# Reworking a minibinder against a lytic transglycosylase domain

The target is a lytic transglycosylase domain-containing protein from Enterobacterales, and the sequence here may cover just one domain. The site spans helices and loops, with aromatic side chains set among lysines and a histidine. The binding effects below, like the structures, are computed rather than measured, and may be mistaken.

Target sequence: MMFKTLVTAFLITSAISSTSYAAKQNCASDAEAEYSVPVGLLSVMSAQEVSRPKDTFYGPMRLYKGVIPFAASGIGATENEIKTNPCQNYRGAAWLLMNKFGGKDTKDIFTAVNVYYYGTHKKEFGPVTINIRKLYQGFR

Starting binder, 87 residues: QEKLNRKLTEDEQAIYIELFFEGRELSREEMEKFIKDKIKEYEKGGSEKAKKAVKFLKEVLAIYQKFSKETDGSPDDIMDKIYRYIQ

Predicted complex (target, then binder):
């Protein structure tokens, strides 16, 4: 009967979907590719040991709650997805870095990284930005 | 719910994000003063962009003063409520 054959083919497709775990673990690099962030930059940023209150900063990129509505609009996700889903968090951070913090308009991406951590009024690079630049450029 | 249902322009979003970032550790009174000081800063400019910024900041200030009286939350909570009210 036709149903047994279709079920077998459907199970094979389901097994292939279950083996895509590695692609899910690469959320940072996927977000970098999607929004033209320099390769590896989001991973270096995410690895920073920056103490942040959990009720104000969210996800692996420690997104400030005040910018989350703009990231949600930018990537077409919900605010809750950005707060709770690591891949959407990376996508939101990438979009903000490039589209709101000046990343696509600067010759020096670390200017946008400095806005990410310190806002637009800090003219000099803060300690987090300096460390990210050293790590990123030292391993390239 | 009473809302303005107005989409912020790119320039308005930039100003609003600036207020959030720079005001995140201020008291309610300090935040109100910060908004007033930004208005004065932009009023020194004569460009159309500066005039539009003043108009937007005055709108935010008026709503901030209203919601500050109605809400027990932090300045961040008030500013989030303003965003929801405008959008």
């Amino acid at each position: 009967m036709m149903f047994k054959t279709l079920v077998t083919a459907f199970l094979i497709t389901s097994a292939i979907s279950s083996t895509s775990y590695a692609a899910k673990q690469n959320c940072a690099s996927d977000a970098e590719a999607e929004y033209s962030v320099p390769v590896g930059l989001l991973s270096v940023m995410s690895a920073q040991e920056v103490s942040r209150p959990k009720d104000t900063f969210y996800g692996p990129m420690r997104l400030y709650k005040g910018v989350i509505p703009f990231a949600a609009s930018g990537i077409g996700a919900t605010e809750n997805e950005i707060k709770t889903n690591p891949c959407q968090n990376y996508r939101g951070a990438a979009w903000l870095l490039m589209n709101k913090f000046g990343g696509k308009d600067t010759k020096d991406i670390f200017t946008a990284v400095n806005v990410y951590y310190y806002g637009t009024h800090k003219k000099e690079f803060g300690p987090v930005t300096i460390n990210i630049r050293k790590l990123y450029q030292g391993f390239r | 719910q009473e809302k303005l249902n107005r989409k912020l322009t790119e320039d308005e979003q930039a100003i609003y994000i600036e207020l959030f970032f720079e005001g995140r550790e201020l008291s309610r009174e300090e935040m109100e003063k910060f908004i007033k000081d930004k208005i004065k800063e932009y009023e020194k400019g004569g460009s159309e962009k500066a005039k539009k910024a003043v108009k937007f900041l005055k709108e935010v200030l008026a709503i901030y003063q209203k919601f500050s009286k109605e809400t027990d939350g932090s300045p961040d909570d008030i500013m989030d409520k303003i965003y929801r009210y405008i959008q």

At the start, the binder's first helix lies across target Y64, F70, K100 and H121, while its fourth helix reaches target K65, P69 and E79. Each mutant is made from, and compared with, the best design so far, called the parent sequence.

1. Carrying F to Y at position 34, the binder is predicted to bind far better than the parent sequence. F34, on the second helix, has no steady target contact, whereas tyrosine's hydroxyl lets it hydrogen bond to target H121. Binder R24 also gains a hydrogen bond to the target's Y117 backbone, so small shifts nearby may contribute. The swap is kept.

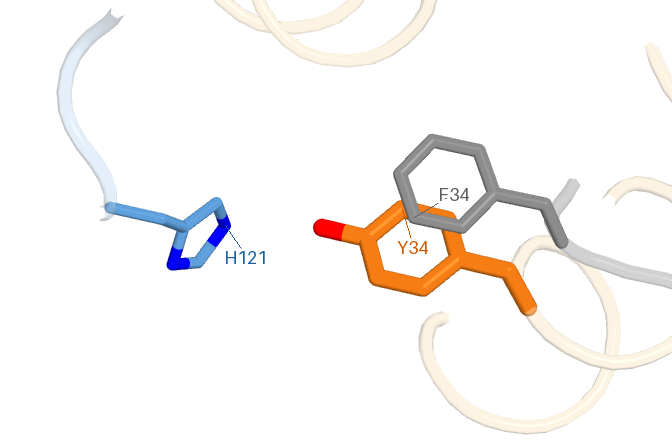
F to Y at position 34 beside target H121, with the old side chain gray, the new one orange and target residues blue. Here and below, any dashes link polar atoms that lie close in one sampled model; only those that persist from model to model count as bonds in the text.

2. If E to H at position 18, F to W at 20, Y to I at 34 and Y to E at 83 are introduced, predicted binding weakens sharply. No reliable bound arrangement emerges. In the parent, E18 and Y34 hydrogen bond to target H121, F20 rests on target Y64 and G66, and Y83 covers target P69 and F70. Any of these could matter, and the swaps are dropped.

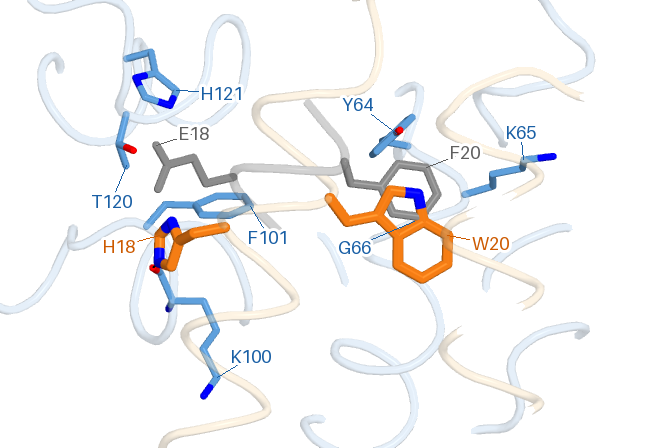
F to W at position 20 and E to H at 18, with target Y64, G66 and H121.

3. The mutant with E to K at position 10 and F to Y at 20 is expected to bind far less avidly than the parent. Its placement is uncertain. Lysine could repel target K100, formerly E10's salt bridge partner, and the added hydroxyl could crowd target Y64 and G66. Neither swap is kept.

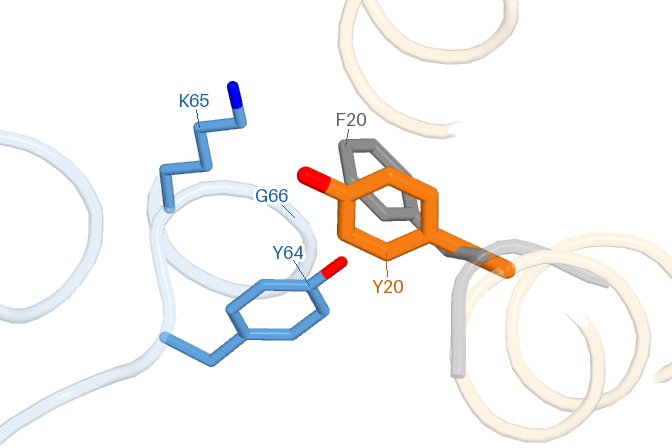
F to Y at position 20, overlaid on the parent's pose, with target Y64, K65 and G66.

4. With the parent as the baseline, A to D at position 14 and E to V at 22 raise predicted affinity. A14 has no steady contact, but D14 forms a salt bridge with target K100. V22 sits against target H121, which E22 only grazes. Binder E25 also engages target H121 and K122, while E18 loses its hydrogen bond. Either swap could be responsible, and both carry forward.

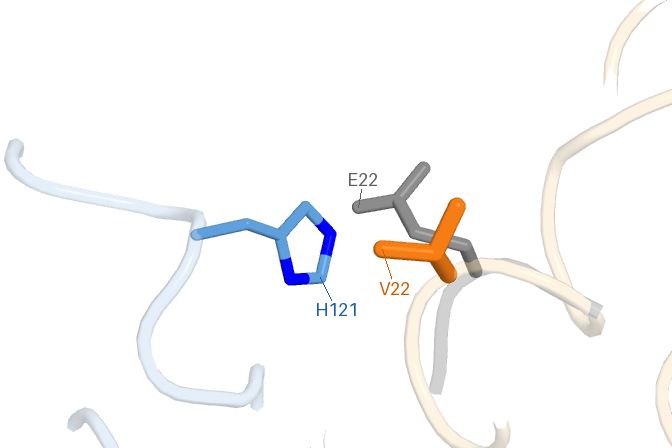
E to V at position 22, with target H121.

5. Under I to F at position 17, modelled binding is impaired. The ring keeps isoleucine's contact with target F70 and adds V67 and K100. However, binder D14 loses its salt bridge, F20 its backbone hydrogen bond to target Y64, and F21 its contact with that tyrosine. The extra bulk probably nudges the helix out of place, and I17 stays.

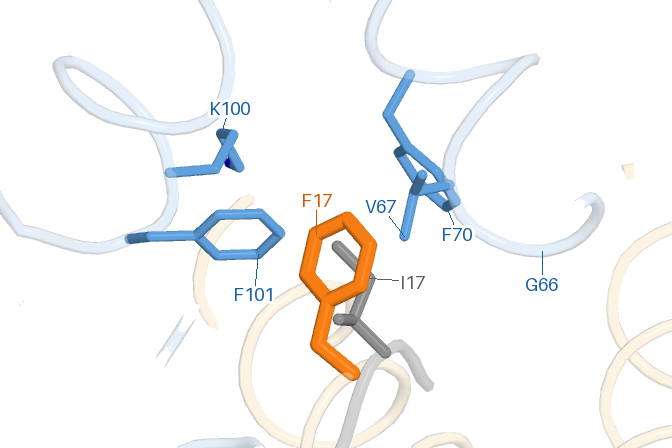
I to F at position 17, with target V67, F70, K100 and F101.

6. Carrying E to Q at position 10, the binder is expected to bind like the parent. The salt bridge to target K100 becomes a hydrogen bond. The charge seems dispensable, perhaps because binder D14 already pairs with that lysine. The parent is unchanged.

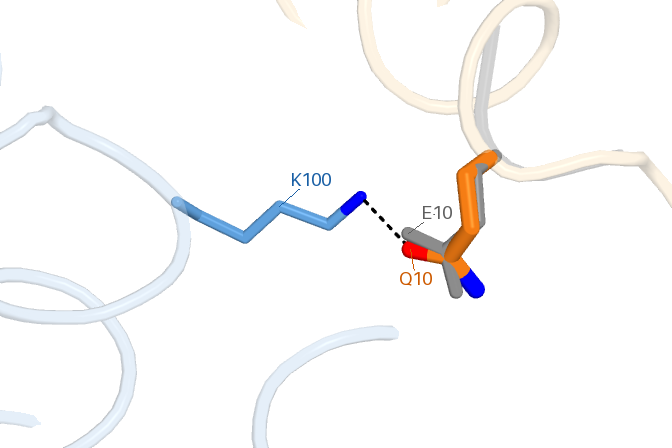
E to Q at position 10, with target K100.

7. If F to R at position 21 and Y to F at 83 are introduced, predicted binding falls steeply. F21 nestles among target Y64, V67, Y116, Y118 and G119. Arginine trades these for contact with F101 and a hydrogen bond to the V115 backbone. F83 still covers target P69 and F70, so charge in the largely nonpolar pocket is the likelier culprit. Both are discarded.

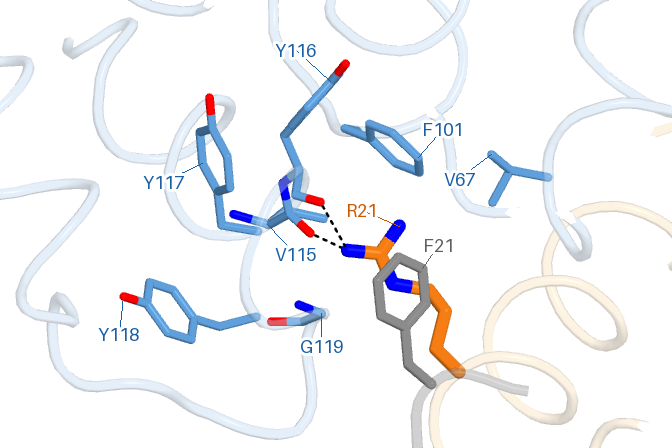
F to R at position 21, with target V67, F101 and V115 through G119.

8. The mutant with R to M at position 84 is predicted to bind less avidly than the parent. R84, on the fourth helix, forms a salt bridge with target E79, while neutral methionine finds no lasting partner. That charge pair appears useful, and R84 stays.

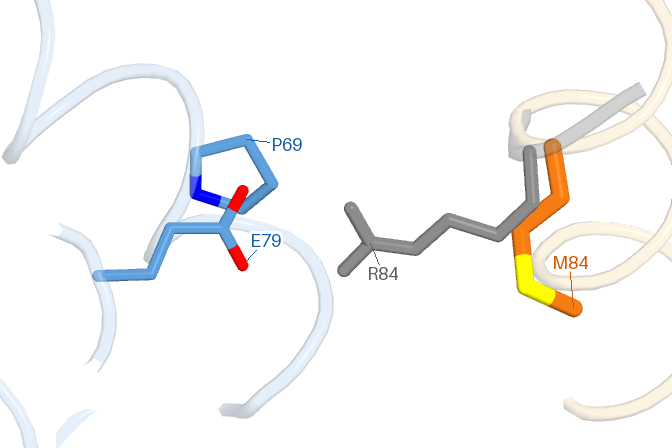
R to M at position 84, with target P69 and E79.

9. Against the parent baseline, E to F at position 10, Q to L at 13, I to A at 17 and F to K at 21 greatly lower predicted affinity. The binder has no convincing position on the target. The swaps remove polar partners for target K100, shrink the side chain against target F70 and put charge where F21 sat. Their effects cannot be separated, and none is kept.

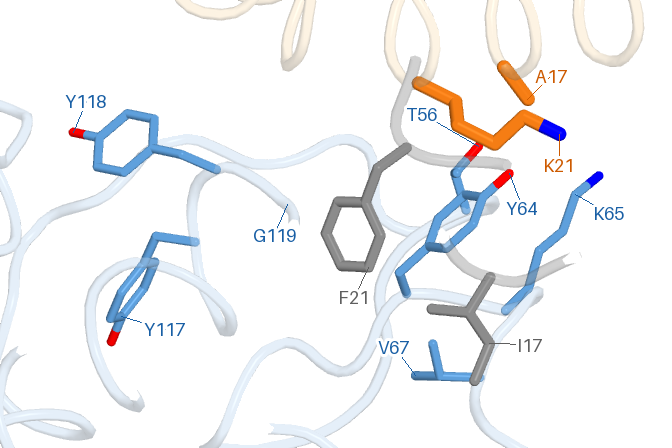
F to K at position 21 and I to A at 17, with target Y64, V67 and Y118.

10. Under E to R at position 18, F to E at 21, R to Q at 24 and E to R at 25, modelled binding is severely impaired. The complex is too uncertain to read contacts from. Losing the F21 ring is one plausible cause, and reversing the charge that pairs with target K122 is another. The parent stands.

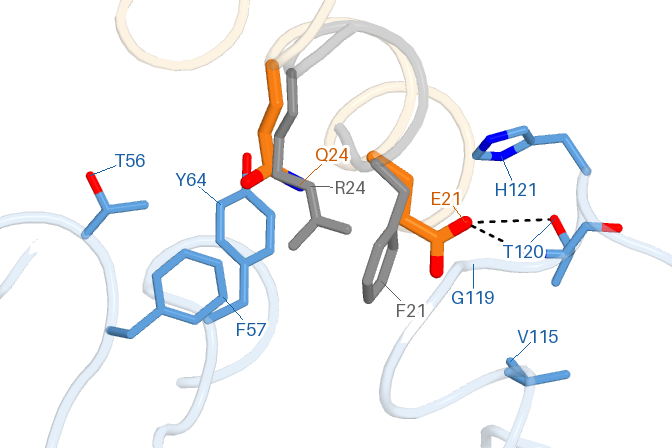
F to E at position 21 and R to Q at 24, with target Y64, G119 and H121.

11. Carrying F to L at position 21 and V to L at 22, the binder is predicted to bind far worse than the parent. L22 still meets target H121. L21 retains target Y64 and G119 but loses V67, Y116 and Y118, and binder F20's backbone hydrogen bond disappears. Hydrophobicity alone may be insufficient at 21, though the swap is not isolated. Both are dropped.

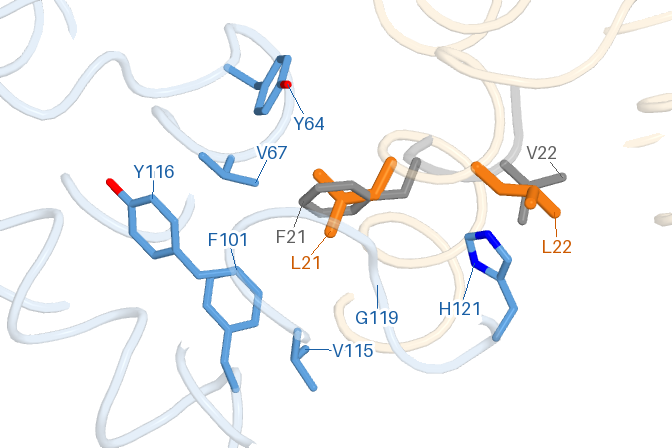
F to L at position 21 and V to L at 22, with target Y64, V67, Y116 and H121.

12. If F to Y at position 21 is introduced, predicted binding improves. Tyrosine keeps the ring's contacts, adds target Y117 and hydrogen bonds to the target's Y116 backbone. The pocket apparently has room for a hydroxyl and a partner to satisfy it. This mutant becomes the parent.

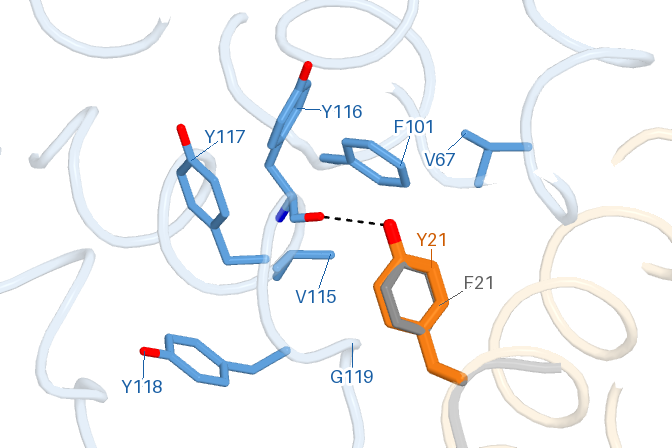
F to Y at position 21, with target V67 and Y116 through G119.

13. The mutant with Y to N at position 42 is expected to bind about as well as the parent. Neither side chain at this second-helix position steadily touches the target, which fits the neutral result. Y42 stays.

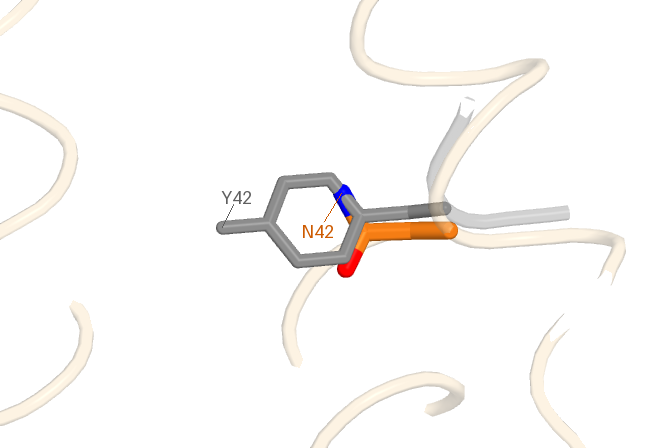
Y to N at position 42, with no target residue close enough to draw.

14. Relative to the parent, E to L at position 18 keeps predicted affinity at baseline. Glutamate only brushes target T120 and H121. Leucine settles against H121, while binder Y21 loses touch with target Y117. These small changes may cancel, and the swap is not adopted.

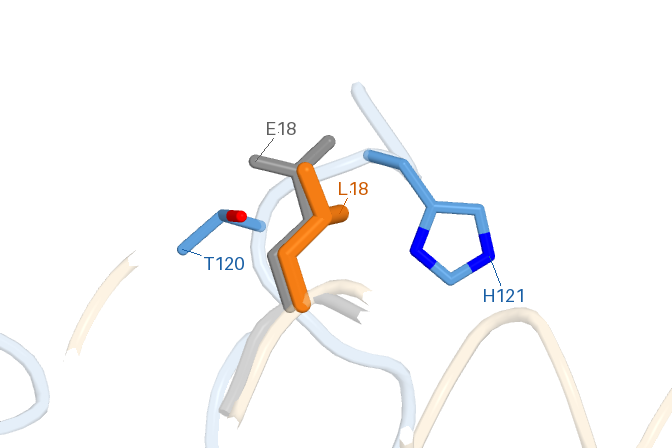
E to L at position 18, with target T120 and H121.

15. Under E to N at position 10, Y to H at 16, Y to F at 21 and Y to L at 83, modelled binding is improved. N10 gives up the salt bridge to target K100. H16 and L83 keep their predecessors' contacts around target F70, which binder F20 now also reaches. F21 loses the hydroxyl's hydrogen bond and target Y117 but gains F101. Smaller side chains may fit better around F70, though the contacts do not clearly explain the gain. All four carry forward.

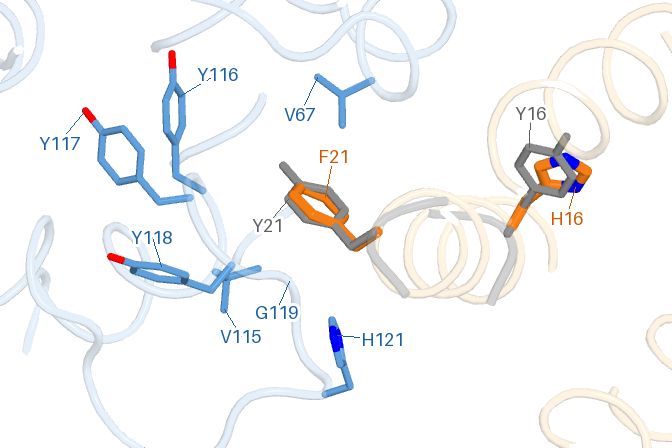
Y to F at position 21 and Y to H at 16, with target V67, Y116 and Y118.

16. Carrying I to E at position 17, the binder is expected to bind far worse than the parent. No dependable complex is found. I17 lies against target F70 and K100, and burying a carboxylate there probably costs more than the nearby lysine repays. Isoleucine stays.

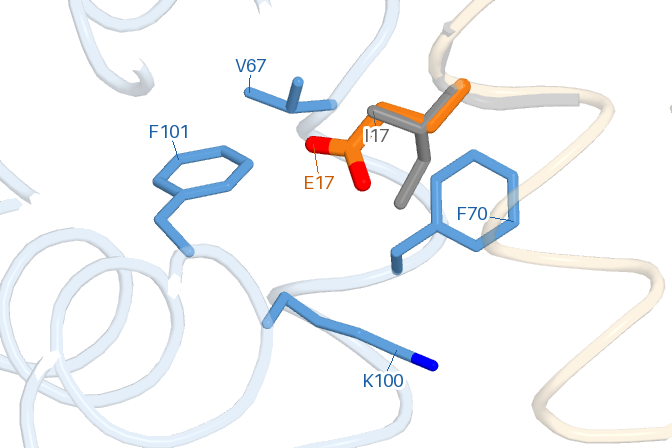
I to E at position 17, overlaid on the parent's pose, with target F70 and K100.

17. If E to R at position 18 and R to K at 24 are introduced, predicted binding weakens greatly. R18 reaches target H121, where E18 only skims T120. K24 still touches target Y64 but lacks arginine's hydrogen bond to the Y117 backbone, and binder F21 loses target F101. The missing bond may matter, as may the added positive charge at 18. Neither swap is kept.

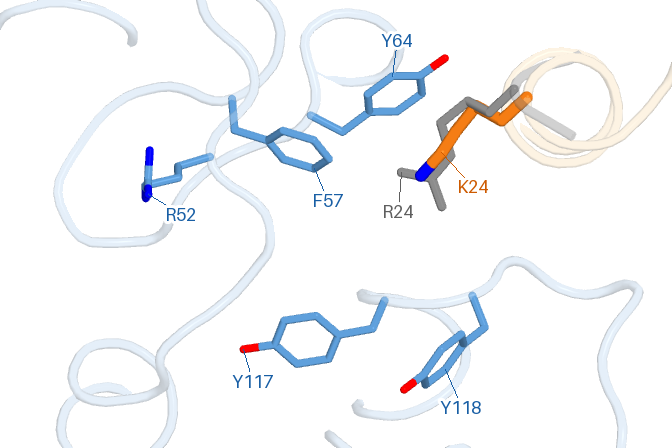
R to K at position 24, with target R52, Y64 and Y117.

18. The mutant with N to Q at position 10, E to F at 18, F to D at 21 and V to I at 22 is predicted to bind far less avidly than the parent. Its docking is unresolved. Aspartate is the main suspect, since it replaces the pocket-filling ring with a short, charged group. All four are discarded.

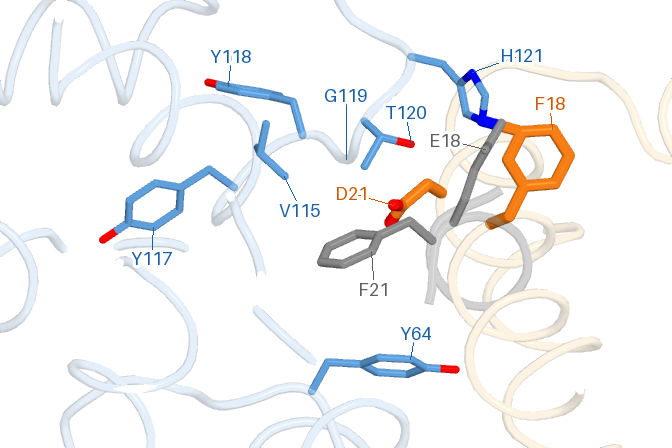
F to D at position 21 and E to F at 18, with target Y64, Y118 and H121.

19. With the parent as the baseline, N to E at position 10 leaves predicted affinity about level. Asparagine scarcely reaches target K100, while glutamate adds a salt bridge and a backbone hydrogen bond to it. As in mutant 6, charge here seems to add little. N10 stays.

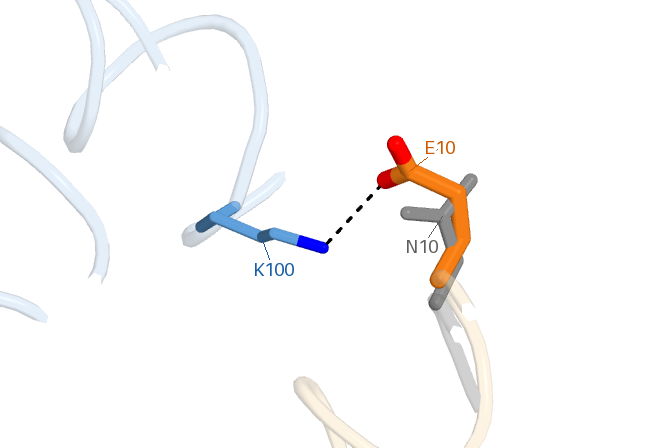
N to E at position 10, with target K100.

The best design overall is mutant 15, which forms a confidently modelled interface and is predicted to bind far better than the start. It differs from the starting binder at N10, D14, H16, V22, Y34 and L83.

Final sequence: QEKLNRKLTNDEQDIHIELFFVGRELSREEMEKYIKDKIKEYEKGGSEKAKKAVKFLKEVLAIYQKFSKETDGSPDDIMDKILRYIQ

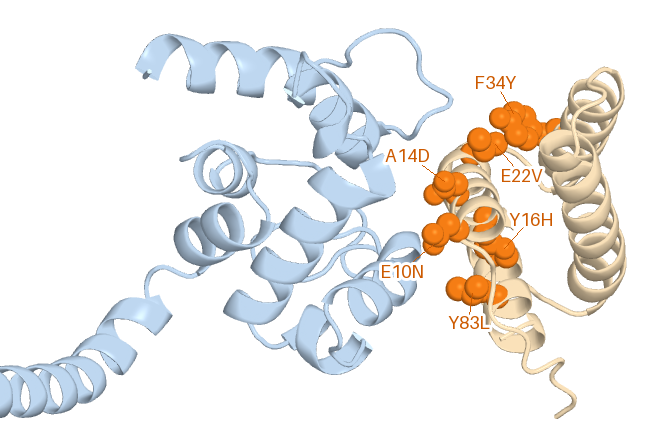
The final complex, with the target pale blue, the binder pale orange and side chains that differ from the start as orange spheres.

## What this target wants

The predictions favor an interface carried by the binder's first helix. Position 21 suits phenylalanine or tyrosine, filling the pocket formed by target Y64, V67 and Y116 to G119. Position 17 suits isoleucine against target F70, with the bulkier phenylalanine and charged glutamate both faring worse. F20 and R24 hold target Y64 and look worth retaining, although neither is changed alone.

Around that core, the models favor polar partners: Q13 and D14 for target K100, E25 for target H121 and K122, and R84 for target E79. V22 rests against target H121, and H16 and L83 against target F70. Tyrosine at 34 brings a large predicted gain, though its hydrogen bond to H121 is absent from the final model. Positions 10, 18 and 42 tolerate the single swaps tried.

The predictions argue against charge at 17 or 21, giving up the ring at 21, and removing the positive charge at 84. They also caution against chasing contacts for their own sake, since a side chain that touches more of the target can cost its neighbors their hold.